The target was a DJ-1/PfpI domain-containing protein from Campylobacter, possibly a single domain of the full protein. The site lay along one helix and the neighbouring loops, where hydrophobic side chains sit among serines and charged residues.

Target sequence: MKVGILMFDKINLLSFAKIYDFLHKFEGFNIKTYALKPEIVDEFGVRLHPEIYAESLYGVDILVVPDGVGALGLRYDEIFLSWIKSSASAKFKIGFDLGVLILGGAGFLEDREACIRGGYKNALSGYCEVNDAKMCESRSVISVSEFDDEIKEQLAKILSKDKI

The starting design was a 77-residue minibinder: DIEEEYRELLREFNRFREKEMEFFRRFGNGGDEDEAVRSEFKKFFRKLIELREKMREKREEEEEEEEEDDEDEEEEQ

Backbone model:
């Protein structure tokens, strides 16, 4: 199962790290980090290098978009969204908090519902129906507004079942 | 025109992306063909980013020229 974790300017580094740690606990996941550039900079100036840059996301089975205020602009970025759309055939597309807005910008939330942290529900409502849950799965597009231990267990069940 | 060049390249990239998905769906495997497609993807991205930076630089130059004109108008002579 190929897993692509996106990296982008103004990513939330803590969100990225929690996601990275969670996904590496699965057997049979081939996890790679992806960006459009060879170097991105988080919210606070930390320089990060993806494992893979400027490559198609085709063939990624699970697309993962971390939280980050960079998503507020990237959801309108034509080049970035064209890149995201190359993941259209992914089995799962998972947006963590503001990362779900990137999925919205790419058209992956059409006729779906999703959740996001408080204060951003209006932004999300431009793409889909807003759900108030901590996690929402709508036809294999998953949004996570709060990634606690309960949600980690629920998400693990979803991702493990499709392995079969 | 740099904006026209950007738009044409973006359309070409979007067409390439759609064909890439069809190609891998029909013939999908790892190997040399996959690397050739990845290389073409990188070329498109690099050029698109280059053109967008040139457009941003041109827009900034135009804004600076407009600010200079506004400054000249605000100077009382």
């Amino acid at each position: 199962m190929k897993v692509g974790i996106l990296m982008f300017d103004k990513i939330n580094l803590l969100s990225f790290a929690k996601i990275y740690d969670f996904l590496h606990k699965f057997e049979g996941f081939n996890i790679k980090t992806y960006a459009l550039k060879p170097e991105i900079v988080d919210e606070f100036g930390v320089r990060l290098h993806p494992e893979i840059y400027a490559e198609s996301l085709y063939g990624v089975d699970i697309l993962v978009v971390p939280d980050g205020v960079g998503a507020l602009g990237l959801r309108y970025d034509e080049i970035f969204l064209s890149w995201i759309k190359s993941s259209a055939s992914a089995k799962f597309k998972i947006g963590f908090d503001l990362g779900v807005l990137i999925l919205g910008g790419a058209g992956f939330l059409e006729d779906r519902e999703a959740c996001i942290r408080g204060g951003y529900k209006n932004a999300l409502s431009g793409y889909c129906e807003v759900n108030d849950a901590k996690m929402c799965e709508s036809r294999s597009v998953i949004s996570v507004s709060e990634f606690d231990d309960e949600i980690k267990e629920q998400l693990a069940k979803i991702l493990s079942k499709d392995k079969i | 025109d740099i904006e026209e060049e950007y738009r044409e390249l973006l359309r070409e990239f979007n067409r390439f992306r759609e064909k890439e998905m069809e190609f891998f769906r029909r013939f999908g495997n790892g190997g040399d063909e996959d690397e050739a497609v990845r290389s073409e993807f990188k070329k498109f991205f690099r050029k698109l980013i280059e053109l967008r930076e040139k457009m941003r630089e041109k827009r900034e130059e135009e804004e600076e020229e407009e600010e200079e004109d506004d400054e000249d108008e605000e100077e009382e002579q």

Each variant was compared with the parent sequence, meaning the best design up to that point. All structures and binding effects described here came from computation, not from measurement.

Lys42Ala shortened a lysine in the binder's second helix that had packed against target Ala54 and Glu55 and formed a salt bridge with the latter. With this substitution, the binder was predicted to bind less tightly, and the parent sequence was kept. The variant could not be placed reliably on the target, perhaps because alanine offered neither the reach nor the charge to hold that loop.

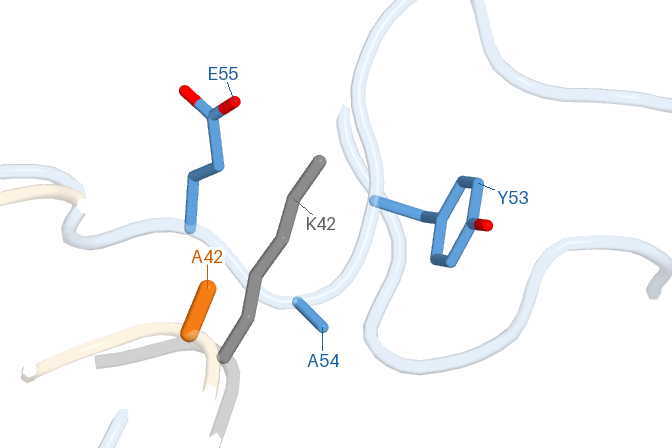
Lys42Ala beside target Tyr53, Ala54 and Glu55, with the old side chain in gray, the new one in orange and target residues in blue. Throughout, dashed lines are the polar contacts of just the one model drawn; the description keeps to bonds found in a majority of the models.

Ile49Leu altered a second-helix residue that had only grazed target Ile79. It made for a better binder in the prediction and was carried forward. Leucine also made little contact with Ile79, but binder Phe41 now reached target Trp83, and binder Arg38 was no longer near the like charge of target Lys2. Leucine suits helices better than β-branched isoleucine and may have let this one settle differently.

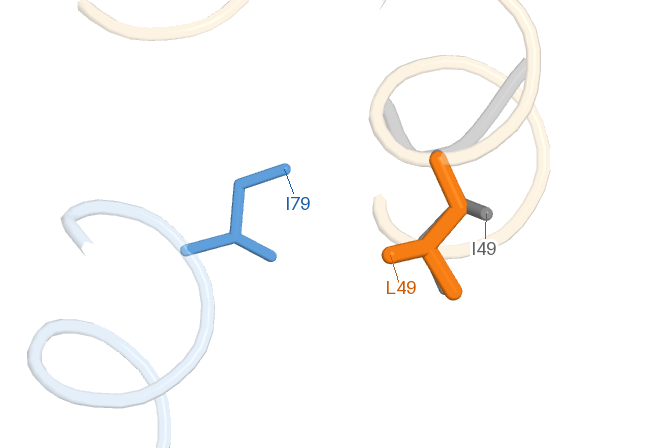
Ile49Leu beside target Ile79.

Lys42Arg kept the positive charge at the position that contacted target Ala54 and Glu55. The computed outcome was a less stable complex, and the substitution was dropped. Arginine retained the Glu55 salt bridge but lost the packing on Ala54, suggesting that fit mattered here as well as charge.

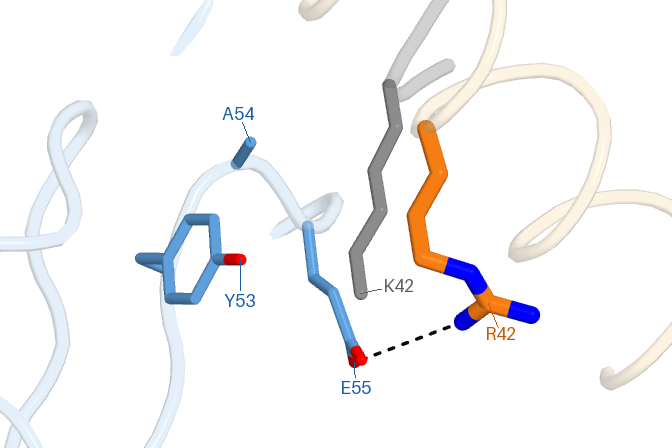
Lys42Arg with target Tyr53, Ala54 and Glu55.

Arg38Pro replaced a second-helix arginine that had rested against target Glu55. The predicted verdict was reduced binding, so arginine stayed. Proline still touched Glu55, but binder Phe41 lost its contact with target Trp83. The rigid ring may have disturbed the helix a turn away from Phe41, and it also removed a positive charge beside a glutamate.

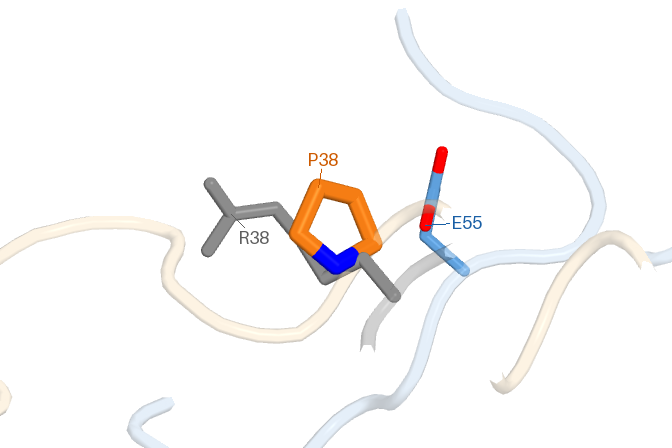
Arg38Pro beside target Glu55.

Phe13Pro changed a first-helix residue whose ring had lain against target Ser82. It was predicted to impair binding severely and was discarded. No dependable binding arrangement emerged. Losing the ring was a likely cause, compounded by proline's inability to donate a backbone hydrogen bond within the helix.

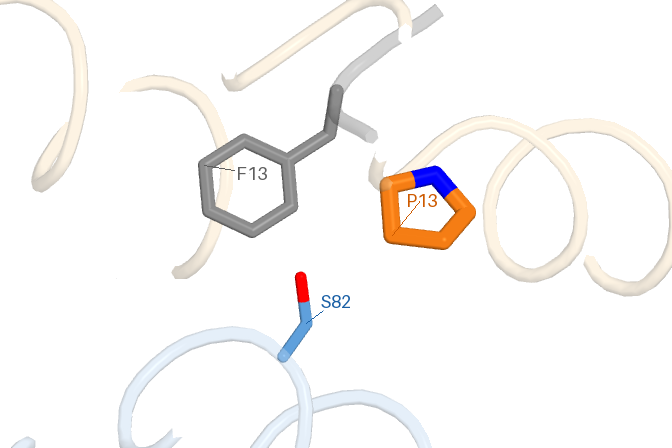
Phe13Pro beside target Ser82, with the variant laid onto the pose of the parent sequence.

Phe41Leu put a smaller hydrophobic side chain where the binder had touched target Glu55, Ser56, Trp83 and Ser86. This variant was expected to bind far less tightly and was not kept. Its position on the target was uncertain. Leucine probably could not span the surface that the broad, flat ring had covered.

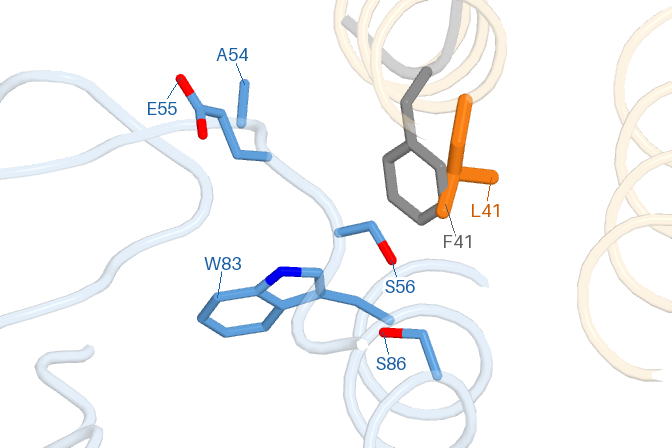
Phe41Leu among target Ala54, Glu55, Ser56, Trp83 and Ser86.

Glu20Met exchanged a first-helix glutamate that had hydrogen-bonded to target Ser56. It made for a worse binder in the model, and the parent sequence stood. The prediction did not settle on a clear complex. Methionine is similar in length but a poor partner for a serine hydroxyl, which may explain the loss.

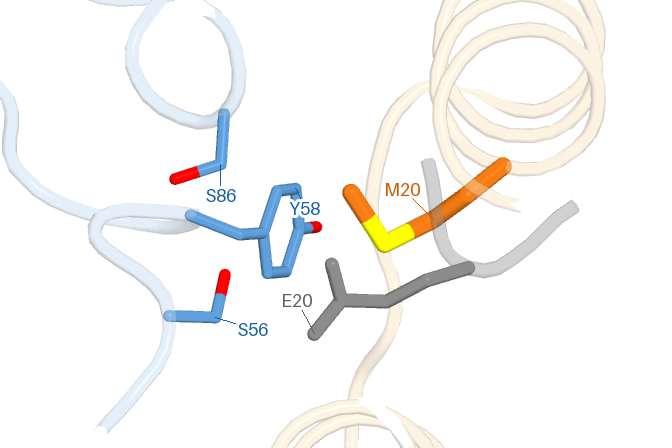
Glu20Met with target Ser56, Tyr58 and Ser86.

Leu10Phe enlarged a first-helix residue that had packed against target Glu78. The substitution was computed to stabilize the complex and joined Ile49Leu in the parent sequence. The ring touched both Glu78 and Ser82. Binder Tyr6 gained packing on target Glu78 and binder Met21 on target Tyr58, although binder Phe41 lost target Trp83. The larger side chain appeared to seat the first helix more fully against the target.

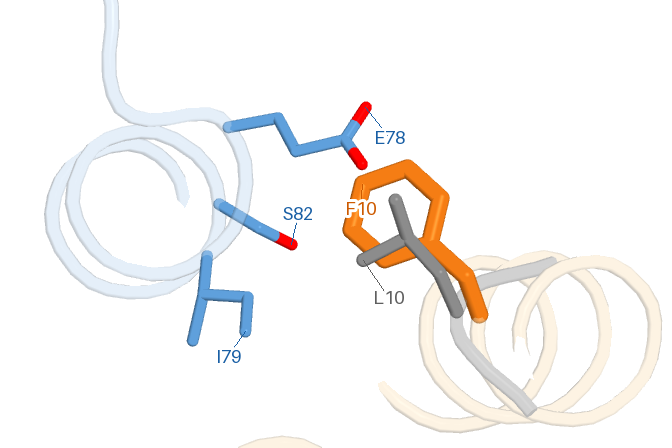
Leu10Phe with target Glu78, Ile79 and Ser82.

Lys42Arg was tried on this new parent sequence, in which the lysine packed on target Ala54 and Glu55 without a salt bridge. The predicted verdict was reduced binding, and lysine was retained. Arginine touched Ala54 and formed a salt bridge with Glu55, but no longer packed against it. In both backgrounds it had given up some packing, so the slimmer lysine may simply have fitted this loop better.

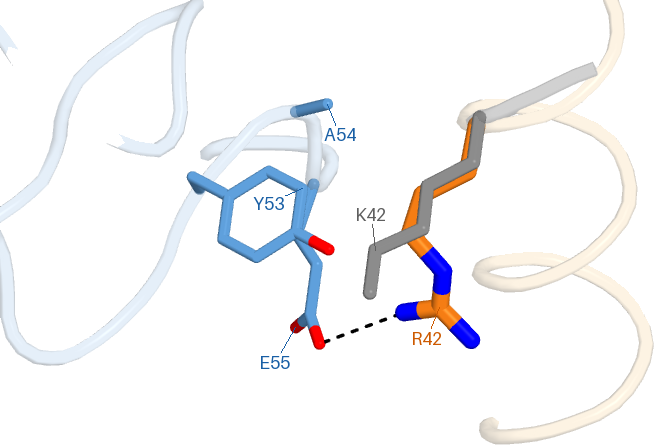
Lys42Arg in the Leu10Phe/Ile49Leu background, with target Tyr53, Ala54 and Glu55.

Glu20Met was also repeated, with the glutamate now both hydrogen-bonding to target Ser56 and touching Tyr58. It was predicted to impair binding greatly and was set aside. Methionine made no lasting contact with the target. Binder Met21 picked up target Ser86, while binder Arg7 lost its salt bridge to target Glu78. The Ser56 hydrogen bond may therefore have helped to position the whole first helix.

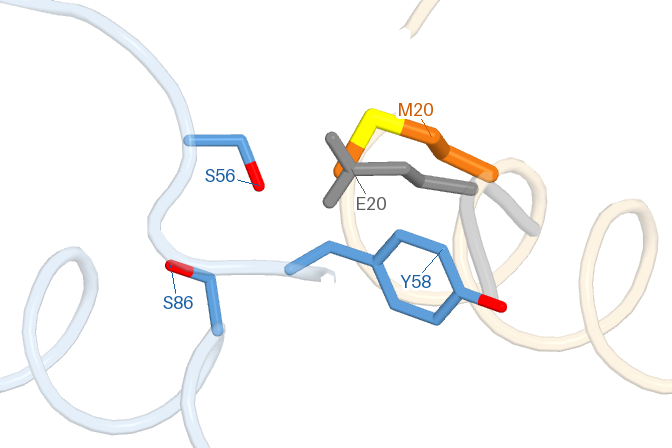
Glu20Met in the Leu10Phe/Ile49Leu background, with target Ser56, Tyr58 and Ser86.

Phe13Ile swapped the ring lying on target Ser82 for a branched aliphatic side chain. With it, the binder was modelled as binding much less tightly, so phenylalanine remained. No reliable complex was found. Together with the proline variant, this pointed to a need for the ring's size or shape, though both replacements are also less suited to a helix.

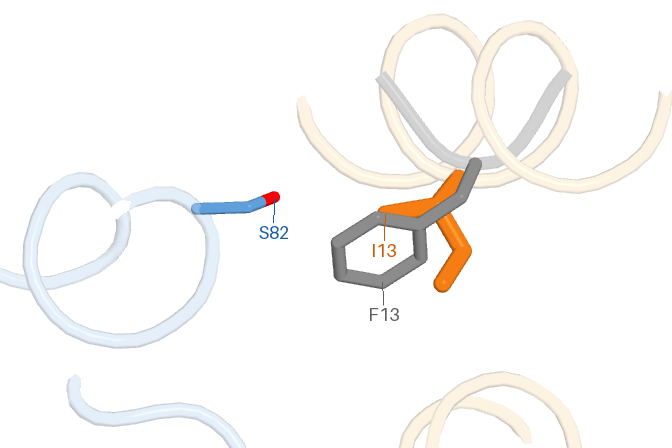
Phe13Ile beside target Ser82.

Tyr6Leu replaced a first-helix tyrosine that had hydrogen-bonded to target Glu78 and packed against both Glu78 and Ile79. It made for a far worse binder in the prediction and was not adopted. The variant had no well-defined placement on the target. Tyrosine had probably suited this half-polar, half-hydrophobic spot, but leucine removed hydroxyl and ring together, so their contributions could not be separated.

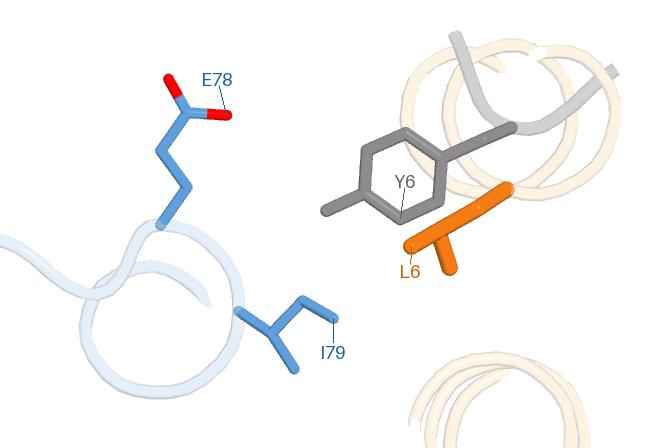
Tyr6Leu with target Glu78 and Ile79.

Phe41Met introduced a flexible side chain in place of the ring, which at this stage contacted target Glu55, Ser56 and Ser86. The computed outcome was a destabilized complex, and the parent sequence was unchanged. Methionine merely brushed target Ala54. Binder Phe10 shifted from target Ser82 to Ile79, and binder Asn14 and Arg17 lost hydrogen bonds to the Ser82 side chain or backbone. As with leucine, hydrophobicity seemed insufficient, and the ring may have helped keep both helices aligned on the site.

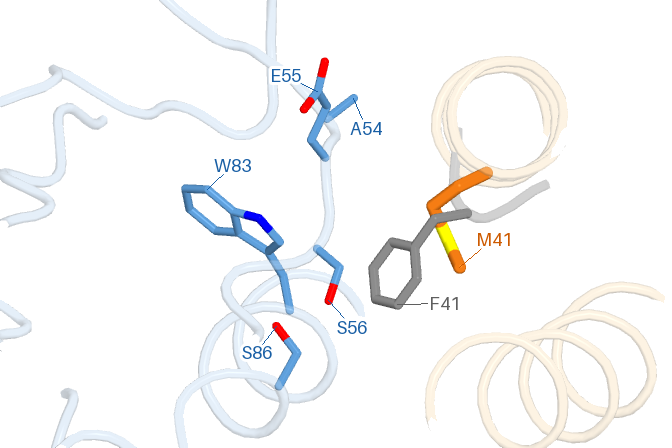
Phe41Met among target Ala54, Glu55, Ser56, Trp83 and Ser86.

Arg17Thr shortened a first-helix arginine that had hydrogen-bonded to both the backbone and side chain of target Ser82 and packed along Lys85 and Ser86. The predicted verdict was sharply reduced binding, and arginine was kept. The binder's placement became uncertain, probably because threonine was too short to reproduce those contacts.

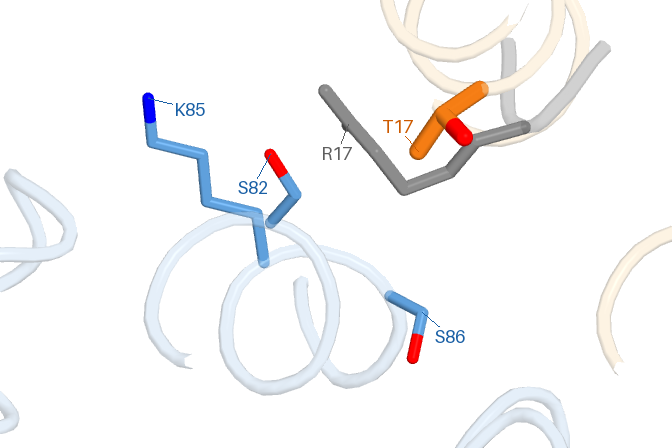
Arg17Thr with target Ser82, Lys85 and Ser86.

Phe45Ala removed a second-helix ring that had packed against target Leu36, Ala54, Ile79 and Trp83. It was predicted to improve binding and was carried forward. Alanine only skimmed Leu36 and Ala54, but binder Phe41 regained target Trp83, and binder Arg38 formed hydrogen bonds to the backbone of target Ser56 and Tyr58 in place of a salt bridge with Glu55. Binder Phe10 lost target Ser82, and binder Met21 lost target Tyr58. Despite its many contacts, the bulky ring may have kept the second helix from its best fit.

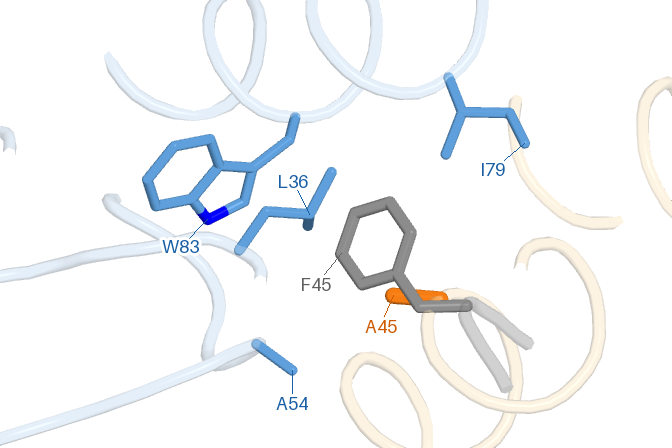
Phe45Ala with target Leu36, Ala54, Ile79 and Trp83.

The best design overall was Leu10Phe/Phe45Ala/Ile49Leu. It was predicted to bind far better than the starting design, and its interface was modelled with confidence.

Final sequence: DIEEEYRELFREFNRFREKEMEFFRRFGNGGDEDEAVRSEFKKFARKLLELREKMREKREEEEEEEEEDDEDEEEEQ

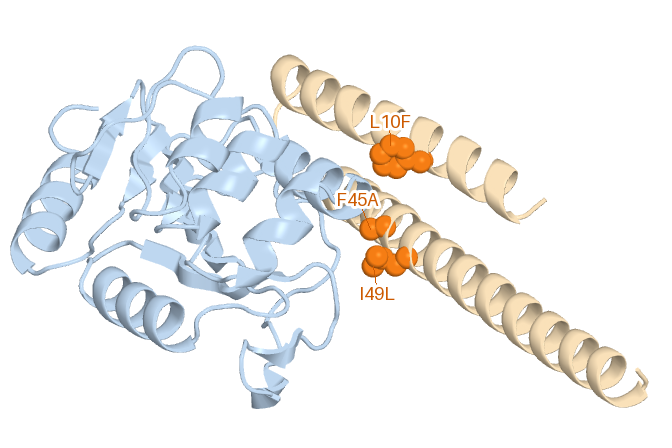
The final complex, with the target in pale blue, the binder in pale orange and the side chains that differ from the start as orange spheres.

On the binder's first helix, the predictions favored aromatic residues along the target helix: Tyr6 against target Glu78 and Ile79, Phe10 against Glu78, and Phe13 against Ser82. They also favored polar partners for the target's serines, with a long Arg17 reaching Ser82 and Glu20 bonding to Ser56. Binder Asn14 bonded to target Ser82 as well, and binder Arg52 paired with target Asp77, but neither was varied.

On the second helix, the predictions favored a ring at position 41 over target Ser56, Trp83 and Ser86, a small side chain at 45, and leucine at 49 beside target Leu36 and Ile79. Arg38 and Lys42 suited the target loop running from Tyr53 to Tyr58. The changes to avoid, by these predictions, were proline in either helix, aliphatic replacements at 6, 13 or 41, loss of the hydrogen-bonding side chains at 17 or 20, alanine or arginine at 42, and a bulky ring at 45.